# Side-chain edits in a nanobody against a DUF1064 domain-containing protein

The target is a DUF1064 domain-containing protein from *Candidatus* Scalindua sp., possibly represented here by a single domain. Its site is largely helical, with adjoining strands and loops, and mixes aromatic and aliphatic side chains with charged ones.

Target sequence: MSGARWTSKQLEAFEGKRPKVKAQWATIGGKKHYFRSQWEVDFAYYLEMLKQYKQIQEWEYEPKTFWFEQIKRGVRSYLPDFRVTEKDQSIIYYEVKGYMDARSKTKLKRMKKYYPDVKLQLVQASQIKEIRNKFSFLFK

Starting nanobody: QVQLQESGGGLVQAGGSLRLSCAVSGISMDTVVFYWYRQAPGKQRELVAIIIGEDFTHYADSAKGRFTISRDNTKNTVYLQMDNLKPEDTAVYYCNAYLGLINYWGQGTQVTVSS

The two are predicted to dock like this:
């Protein structure tokens, strides 16, 4: 694979037919997941490309629920969309978000308050668009 | 803290060659996706080449067969070898690093190809 173009087999694995509906099943990196949006599917394709070219070690979809045990009412837990293990083994969580509603804002505030050592990053529509542009060969 | 600095641009006759260099500091080379982009006056910035890790390169149609992206991690440098240059290759060439959903850009180097 040294210096090689992305093979037809690798391209077929990423260019498989994707459902047009918002929430959808997709198989990416040989794992089948029920993604909740096209943006999550797009981000998963990007992460799998990074994994295959050893830019990250691993990614996981909806890997862990964080509980806010001090909270008695309202938003008591949070499930990030993705967990990424970087090549240096550090962990970052991603939330792929097209619309920021009040419950979502509360979840992020509580993550900062109760889990300050957890690295969590928002991925917005503009960043998904940038990924699609920069890696256009990945998205058809 | 992350810095990219391009060099190697200049004036060259059509059919000639140039090698652009991008000196990289403040990041580890082996986990970064590198690009060359170019922008001619009055035009949008456009992709020229991508290098991902050690194994993957991709080129815009206008660059295929004439341009080669490469990297030397021991020198912290990314290269663009440009051969058989044409007047339409005249542009400012930008090195770009993409890491952690962040773009890092150099300031660019001018390439001018005379007929």
């Amino acid at each position: 694979m040294s210096g090689a173009r992305w093979t037809s087999k690798q391209l077929e694995a990423f260019e498989g037919k994707r459902p047009k509906v918002k929430a959808q099943w997709a198989t990416i990196g040989g794992k089948k997941h029920y993604f909740r949006s096209q943006w999550e599917v797009d981000f998963a394709y990007y992460l799998e490309m990074l994994k295959q070219y050893k830019q990250i070690q691993e990614w996981e979809y909806e890997p862990k629920t964080f509980w806010f045990e001090q909270i008695k009412r309202g938003v008591r837990s949070y499930l990030p969309d993705f967990r990424v293990t970087e090549k240096d083994q550090s962990i970052i969580y991603y939330e792929v978000k097209g619309y920021m509603d009040a419950r979502s804002k509360t979840k992020l505030k509580r993550m900062k308050k109760y889990y300050p050592d957890v690295k969590l990053q928002l991925v917005q529509a503009s960043q998904i668009k940038e990924i699609r542009n920069k890696f256009s060969f990945l998205f058809k | 803290q992350v810095q990219l600095q391009e060099s190697g641009g200049g004036l060259v006759q059509a059919g000639g060659s140039l090698r652009l260099s991008c000196a990289v500091s403040g990041i580890s080379m082996d986990t970064v996706v590198f690009y060359w982009y170019r922008q001619a006056p009055g035009k949008q910035r456009e992709l020229v080449a991508i290098i991902i890790g050690e194994d993957f390169t991709h080129y815009a149609d206008s660059a295929k067969g004439r341009f080669t992206i490469s990297r030397d991690n021991t020198k912290n440098t990314v290269y663009l070898q440009m051969d058989n240059l044409k007047p339409e290759d005249t542009a400012v060439y930008y090195c770009n690093a993409y890491l952690g959903l962040i773009n890092y850009w150099g300031q660019g180097t001018q390439v001018t190809v005379s007929s």

All structures and outcomes are computed predictions, and none is confirmed by experiment. Numbering is sequential along each chain and follows no antibody scheme. Each mutant is built on, and compared with, the best design so far, called the reference.

## T to V at position 31, V to T at 32, V to I at 33, H to N at 58

In CDR1, T31 rests against target K87, V32 makes a backbone hydrogen bond to target Q55, and V33 touches target F135. H58 in CDR2 meets target F137. These edits probably leave the modelled nanobody binding more tightly, and the mutant becomes the reference.

V31 and I33 keep their partners, while T32 and N58 only graze theirs. Better nonpolar packing in CDR1 may contribute, although no edit is isolated.

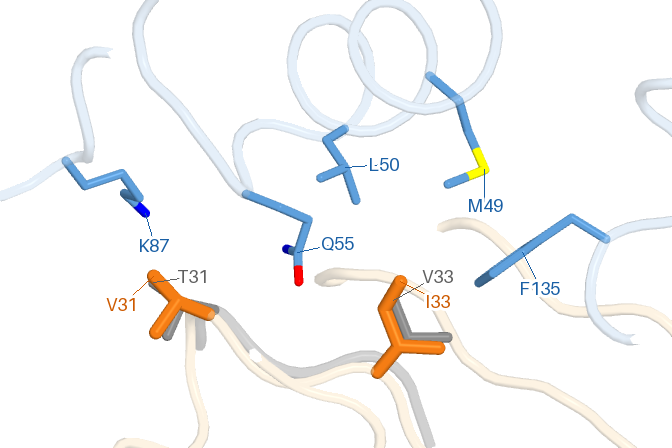
V to I at position 33 and T to V at 31 near target K87 and F135, with old side chains gray, new ones orange and target residues blue. Throughout, dashed lines are the polar contacts of just the one model drawn; only those that persist from model to model count as bonds in the text.

## F to G at position 56, Y to H at 98

F56 in CDR2 lies against target Y53 and F137, and Y98 in CDR3 against target Y46, K134 and F135. Given these edits, the mutant is expected to fall short of the reference in binding.

G56 makes little contact, and H98 meets only target I131. Reduced aromatic packing at either position could be responsible.

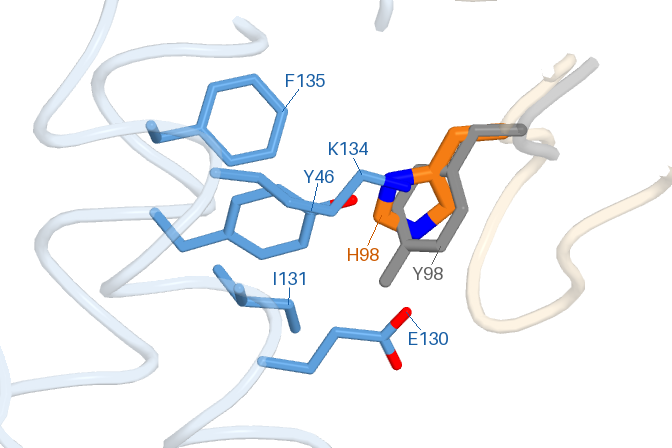
Y to H at position 98, with target Y46, I131, K134 and F135.

## Y to L at position 35, F to L at 56, Y to G at 98, L to I at 101

Alongside the aromatic contacts of binder F56 and Y98, Y35 in CDR1 hydrogen-bonds to the target K134 backbone, and L101 in CDR3 touches target F43, Y46, Y94 and V123. With all four replaced, computed affinity decreases sharply.

The pose shifts, G98 loses steady contact, L56 only brushes target Y53, and I101 leaves target Y46. Removing three rings together probably strips away too much surface.

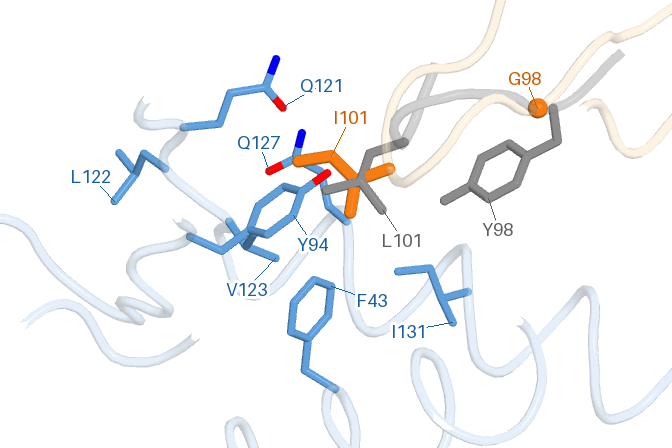
L to I at position 101 and Y to G at 98, with target F43, Y94 and V123.

## I to N at position 33, Y to Q at 35, F to V at 56, G to T at 100

Binder I33, Y35 and F56 together cover target K134, F135, F137 and Y53, while G100 in CDR3 makes a backbone hydrogen bond to target Q121. With these edits, the nanobody is predicted to grip the target less well.

N33, Q35 and T100 hydrogen-bond to target Q55, K134 and Y46, respectively. These bonds apparently do not repay the lost hydrophobic packing.

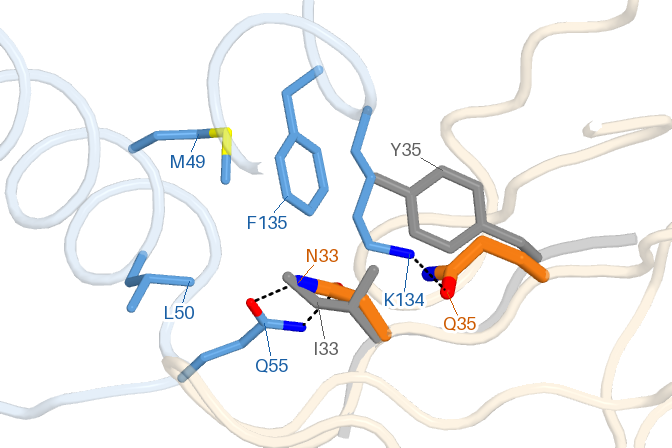
I to N at position 33 and Y to Q at 35, with target Q55, K134 and F135.

## I to N at position 50

I50 in CDR2 sits against target F135. Predicted affinity for this mutant goes up, and the edit is carried forward.

N50 itself scarcely reaches the target, but binder I52 and N58 gain contact with target F137, and binder L101 with target I131. The benefit may therefore be indirect, arising as other residues settle.

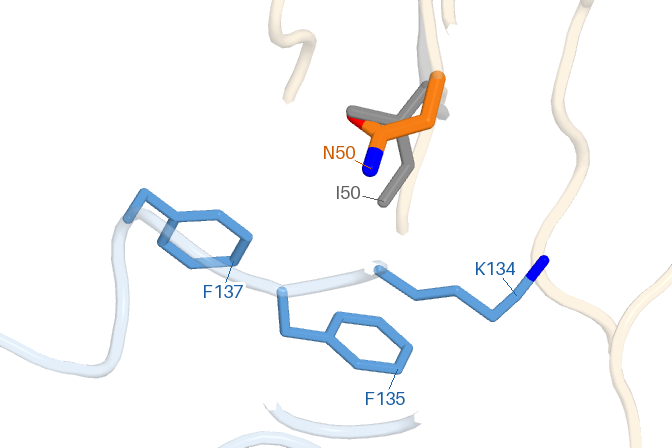
I to N at position 50, with target K134, F135 and F137.

## I to W at position 33

Binder I33 touches target F135. Tryptophan here is predicted to leave the nanobody binding far less tightly.

W33 reaches target Y46, M49, L50, Q55 and F135, while binder I52 loses target M49. The bulky ring may crowd its neighbours, so more contacts need not mean a better fit.

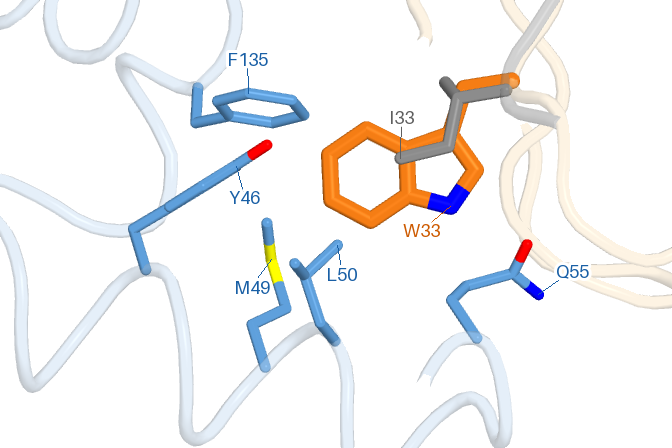
I to W at position 33, with target Y46, M49, L50 and F135.

## G to Q at position 53

G53 in CDR2 lies at the fringe of target Y53 and Q55. Given glutamine here, the mutant is expected to bind less well than the reference.

Q53 leans on target Y53 and hydrogen-bonds to its backbone, but binder I52 loses target F135. Glycine may permit a loop shape that seats I52 better.

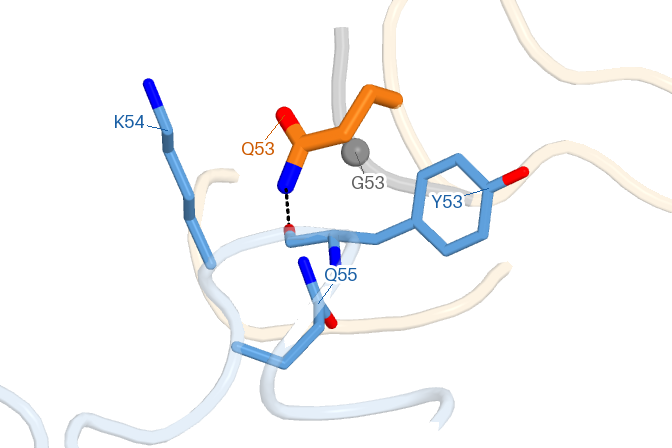
G to Q at position 53, with target Y53, K54 and Q55.

## D to V at position 30, Y to F at 98

D30 in CDR1 forms a salt bridge with target K87 and a backbone hydrogen bond to target Q55, while binder Y98 contacts target Y46, K134 and F135. After these edits, affinity is expected to decrease greatly.

V30 keeps the backbone bond and F98 keeps the ring's partners, but the salt bridge disappears. Either the missing charge or the missing hydroxyl could matter.

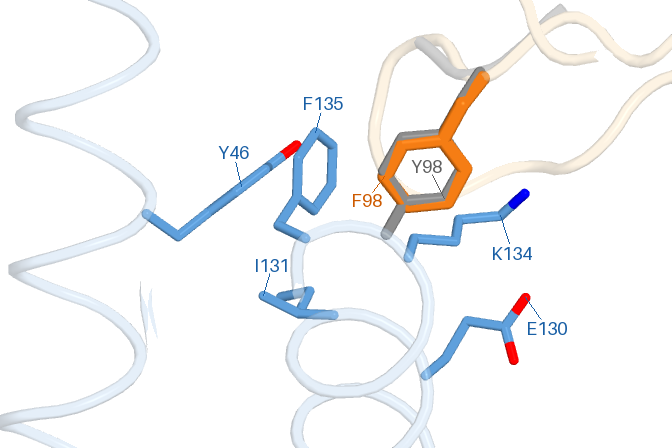
Y to F at position 98, with target Y46, K134 and F135.

## G to L at position 100

Binder G100 now only skims target Q121. With leucine here, the modelled nanobody grips the target much worse.

L100 presses against target E86, and binder L101 loses target Y46. A nonpolar side chain probably suits this carboxylate poorly, shielding it from water without offering a polar partner.

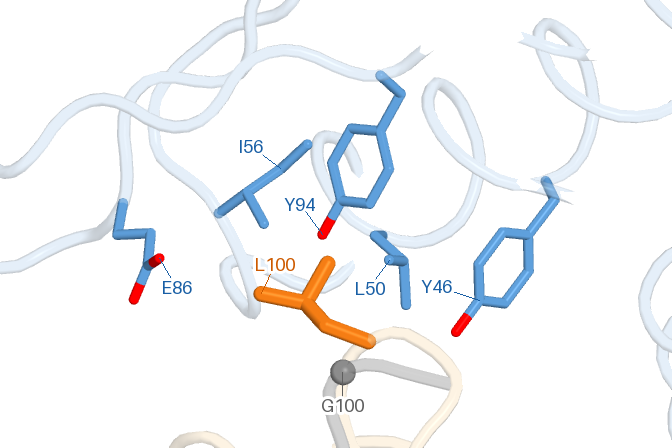
G to L at position 100, with target Y46, E86 and Y94.

## T to L at position 32, N to H at 58

In the reference, T32 makes a backbone hydrogen bond to target Q55, and N58 touches target F137. Predicted affinity for the mutant goes down steeply.

H58 retains its partner, while L32 settles among target M49, Y53, Q55 and F135. Binder I52 loses target M49 and F135, suggesting that the two aliphatic residues compete for one patch.

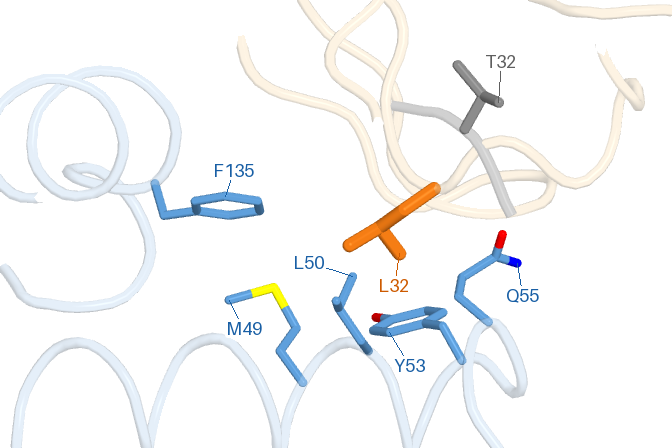
T to L at position 32, with the old binder laid onto the new pose beside target M49, Y53 and F135.

## V to F at position 31, N to S at 50, G to S at 53, F to G at 56

Binder V31 contacts target K87, binder F56 covers target Y53 and F137, and binder N50 and G53 make only marginal contact. These edits probably leave the modelled binding far weaker.

F31 stays on target K87, but neither serine adds contact, G56 gives up the ring's packing, and binder D30 loses its hydrogen bond and salt bridge. Losses in both loops plausibly contribute.

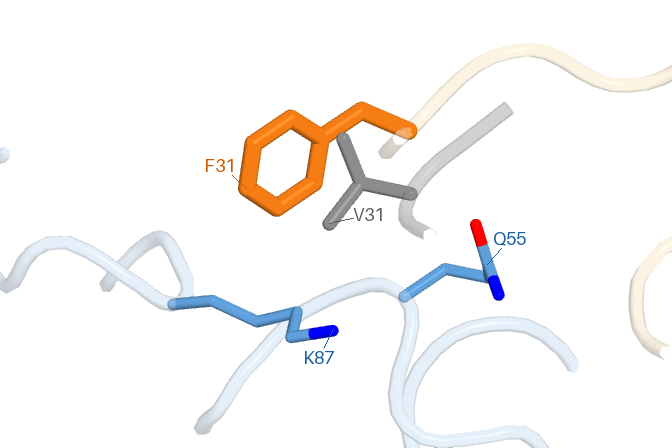
V to F at position 31, with target Q55 and K87.

## Y to V at position 35, G to R at 100

Binder Y35 lies along target K134 and hydrogen-bonds to its backbone, whereas binder G100 hardly reaches target Q121. Given these edits, the mutant is expected to surpass the reference in binding, and both are carried forward.

R100 forms a salt bridge with target E86, touches target I92 and makes a backbone hydrogen bond to target Q121. V35 still touches target K134, whose backbone now bonds to binder N50. Charge pairing would explain the contrast with leucine at position 100, although the two edits are not separated.

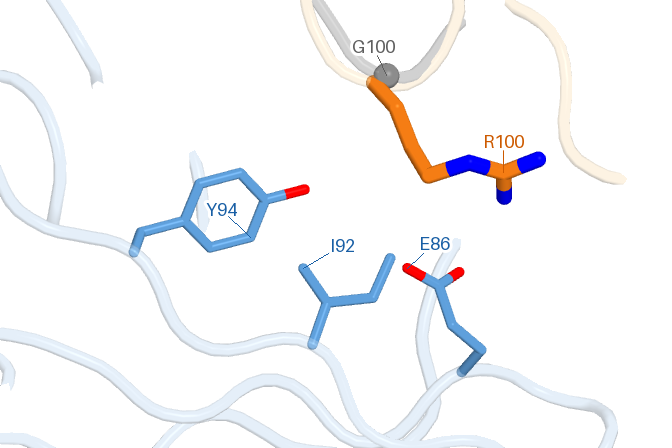
G to R at position 100, with target E86, I92 and Y94.

## N to H at position 50, T to V at 57, N to Y at 96, Y to F at 98

Binder N50, N96 and Y98 all engage target K134, the first two through hydrogen bonds, while T57 in CDR2 grazes target S2. When all four change, predicted affinity decreases sharply.

H50 turns to target F137, V57 has no stable partner, and F98 trades target K134 for I131. Y96 touches the lysine without bonding, and framework Y37 also loses its bond to it. Dismantling this polar network is a likely cause.

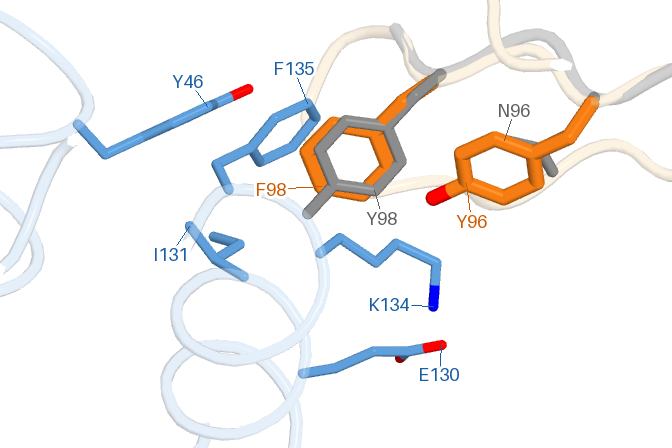
Y to F at position 98 and N to Y at 96, with target Y46, I131 and K134.

## N to T at position 58

Binder N58 rests on target F137. With threonine here, the nanobody is predicted to grip about as well, and the reference stands.

T58 keeps this contact, suggesting that either small polar side chain suffices.

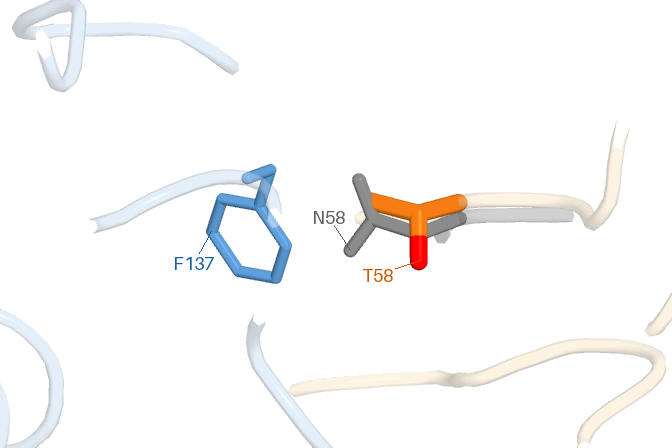
N to T at position 58, with target F137.

## F to W at position 56, N to F at 58, Y to D at 98, L to Q at 101

Binder F56 and N58 share target F137, while binder Y98 and L101 cover a surface including target F43, Y46, Y94 and F135. Predicted affinity for this mutant falls a long way.

W56 keeps only target Y53, and F58 stays on target F137. D98 forms a salt bridge with target K134, and Q101 hydrogen-bonds to target Y46, but these polar contacts seem poor substitutes for hydrophobic packing.

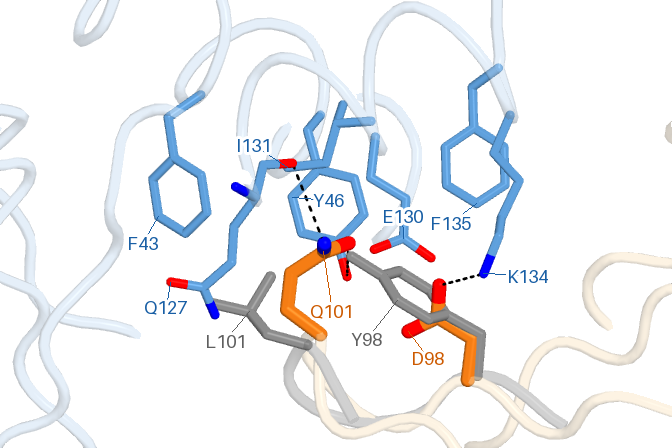
L to Q at position 101 and Y to D at 98, with target F43, Y46 and K134.

## D to E at position 30, V to P at 31, N to I at 50, R to N at 100

Binder D30, V31, N50 and R100 engage target Q55, K87, K134 and E86, respectively. The edits are expected to leave the nanobody binding less tightly.

E30 and P31 make backbone hydrogen bonds to target Q55, I50 exchanges its hydrogen bond for contact with target F135, and N100 lacks the salt bridge. That loss and the reversal at position 50 probably both count.

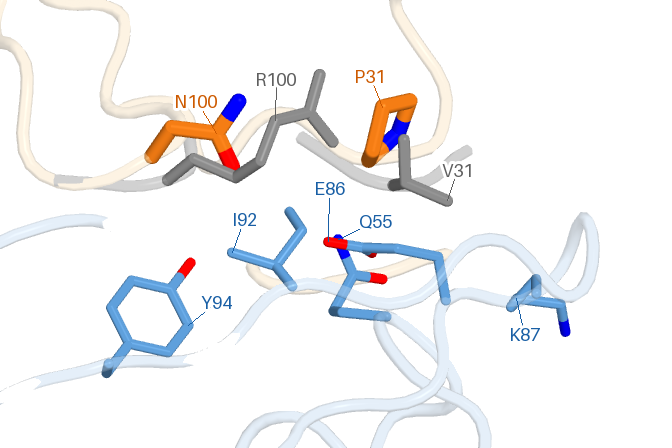
R to N at position 100 and V to P at 31, with target Q55, E86 and K87.

## I to L at position 52, R to W at 100

I52 in CDR2 spans target M49, Y53, F135 and F137, and binder R100 pairs with target E86. Given these edits, the mutant is expected to fall far short of the reference in binding.

L52 retains only target M49 and F135, and W100 lies against the glutamate without balancing its charge. Either change could explain the decline.

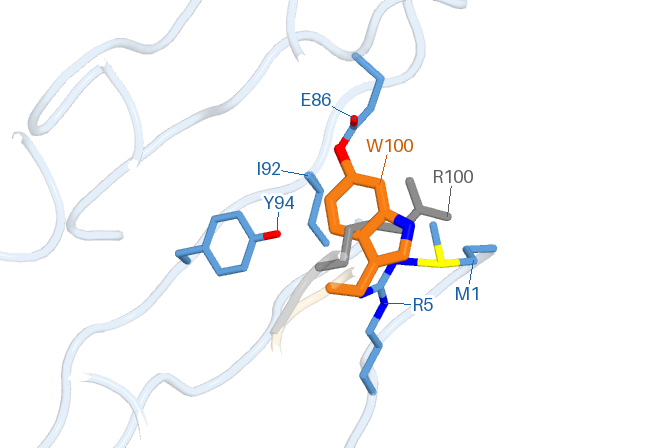
R to W at position 100, with target E86, I92 and Y94.

## I to V at position 52

Binder I52 again starts against target M49, Y53, F135 and F137. When it is shortened to valine, predicted affinity stays roughly level, and the reference is retained.

V52 keeps only target M49 and Y53. The contacts do not explain why losing both phenylalanines costs so little.

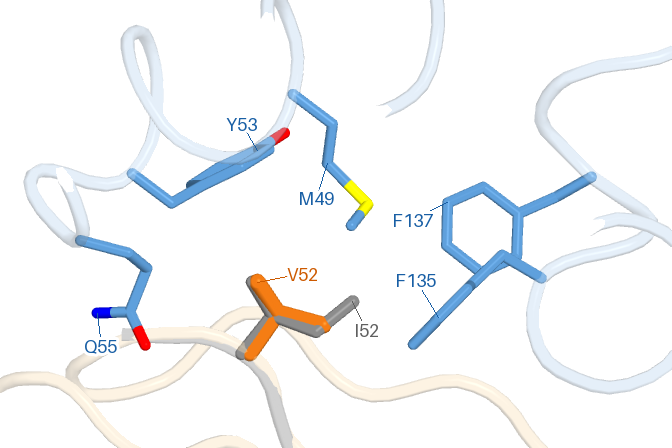
I to V at position 52, with target M49, Y53, F135 and F137.

## What the target asks of a binder

The best design is the mutant that introduces V35 and R100, and it also inherits V31, T32, I33, N50 and N58. It is predicted to bind far better than the starting nanobody, through a confidently modelled interface.

Final nanobody: QVQLQESGGGLVQAGGSLRLSCAVSGISMDVTIFVWYRQAPGKQRELVANIIGEDFTNYADSAKGRFTISRDNTKNTVYLQMDNLKPEDTAVYYCNAYLRLINYWGQGTQVTVSS

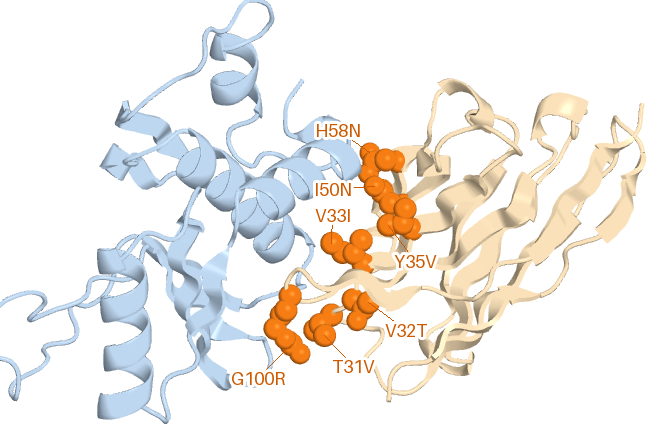
The final complex, with the target pale blue, the binder pale orange and side chains that differ from the start as orange spheres.

The predictions favor hydrophobic cover over two regions. In CDR3, tyrosine at 98 and leucine at 101 occupy the surface around target F43, Y46 and F135. Around target M49, Y53, F135 and F137, the favored binder residues are isoleucine at 33, isoleucine or valine at 52, and phenylalanine at 56, with asparagine or threonine at 58.

They also favor polar partners for the target's charges. Binder Y37, N50, N96 and N103 hydrogen-bond to target K134, and arginine at 100 pairs with target E86, in a design that also has valine at 35. Aspartate at 30 appears worth keeping, although its salt bridge is absent from the final model.

The predictions disfavor tryptophan at 33, glutamine in place of glycine at 53, and bulky uncharged residues at 100. Evidence from combined edits further argues against leucine at 32, removing the rings at 56 and 98, and trading hydrophobic packing for isolated polar contacts.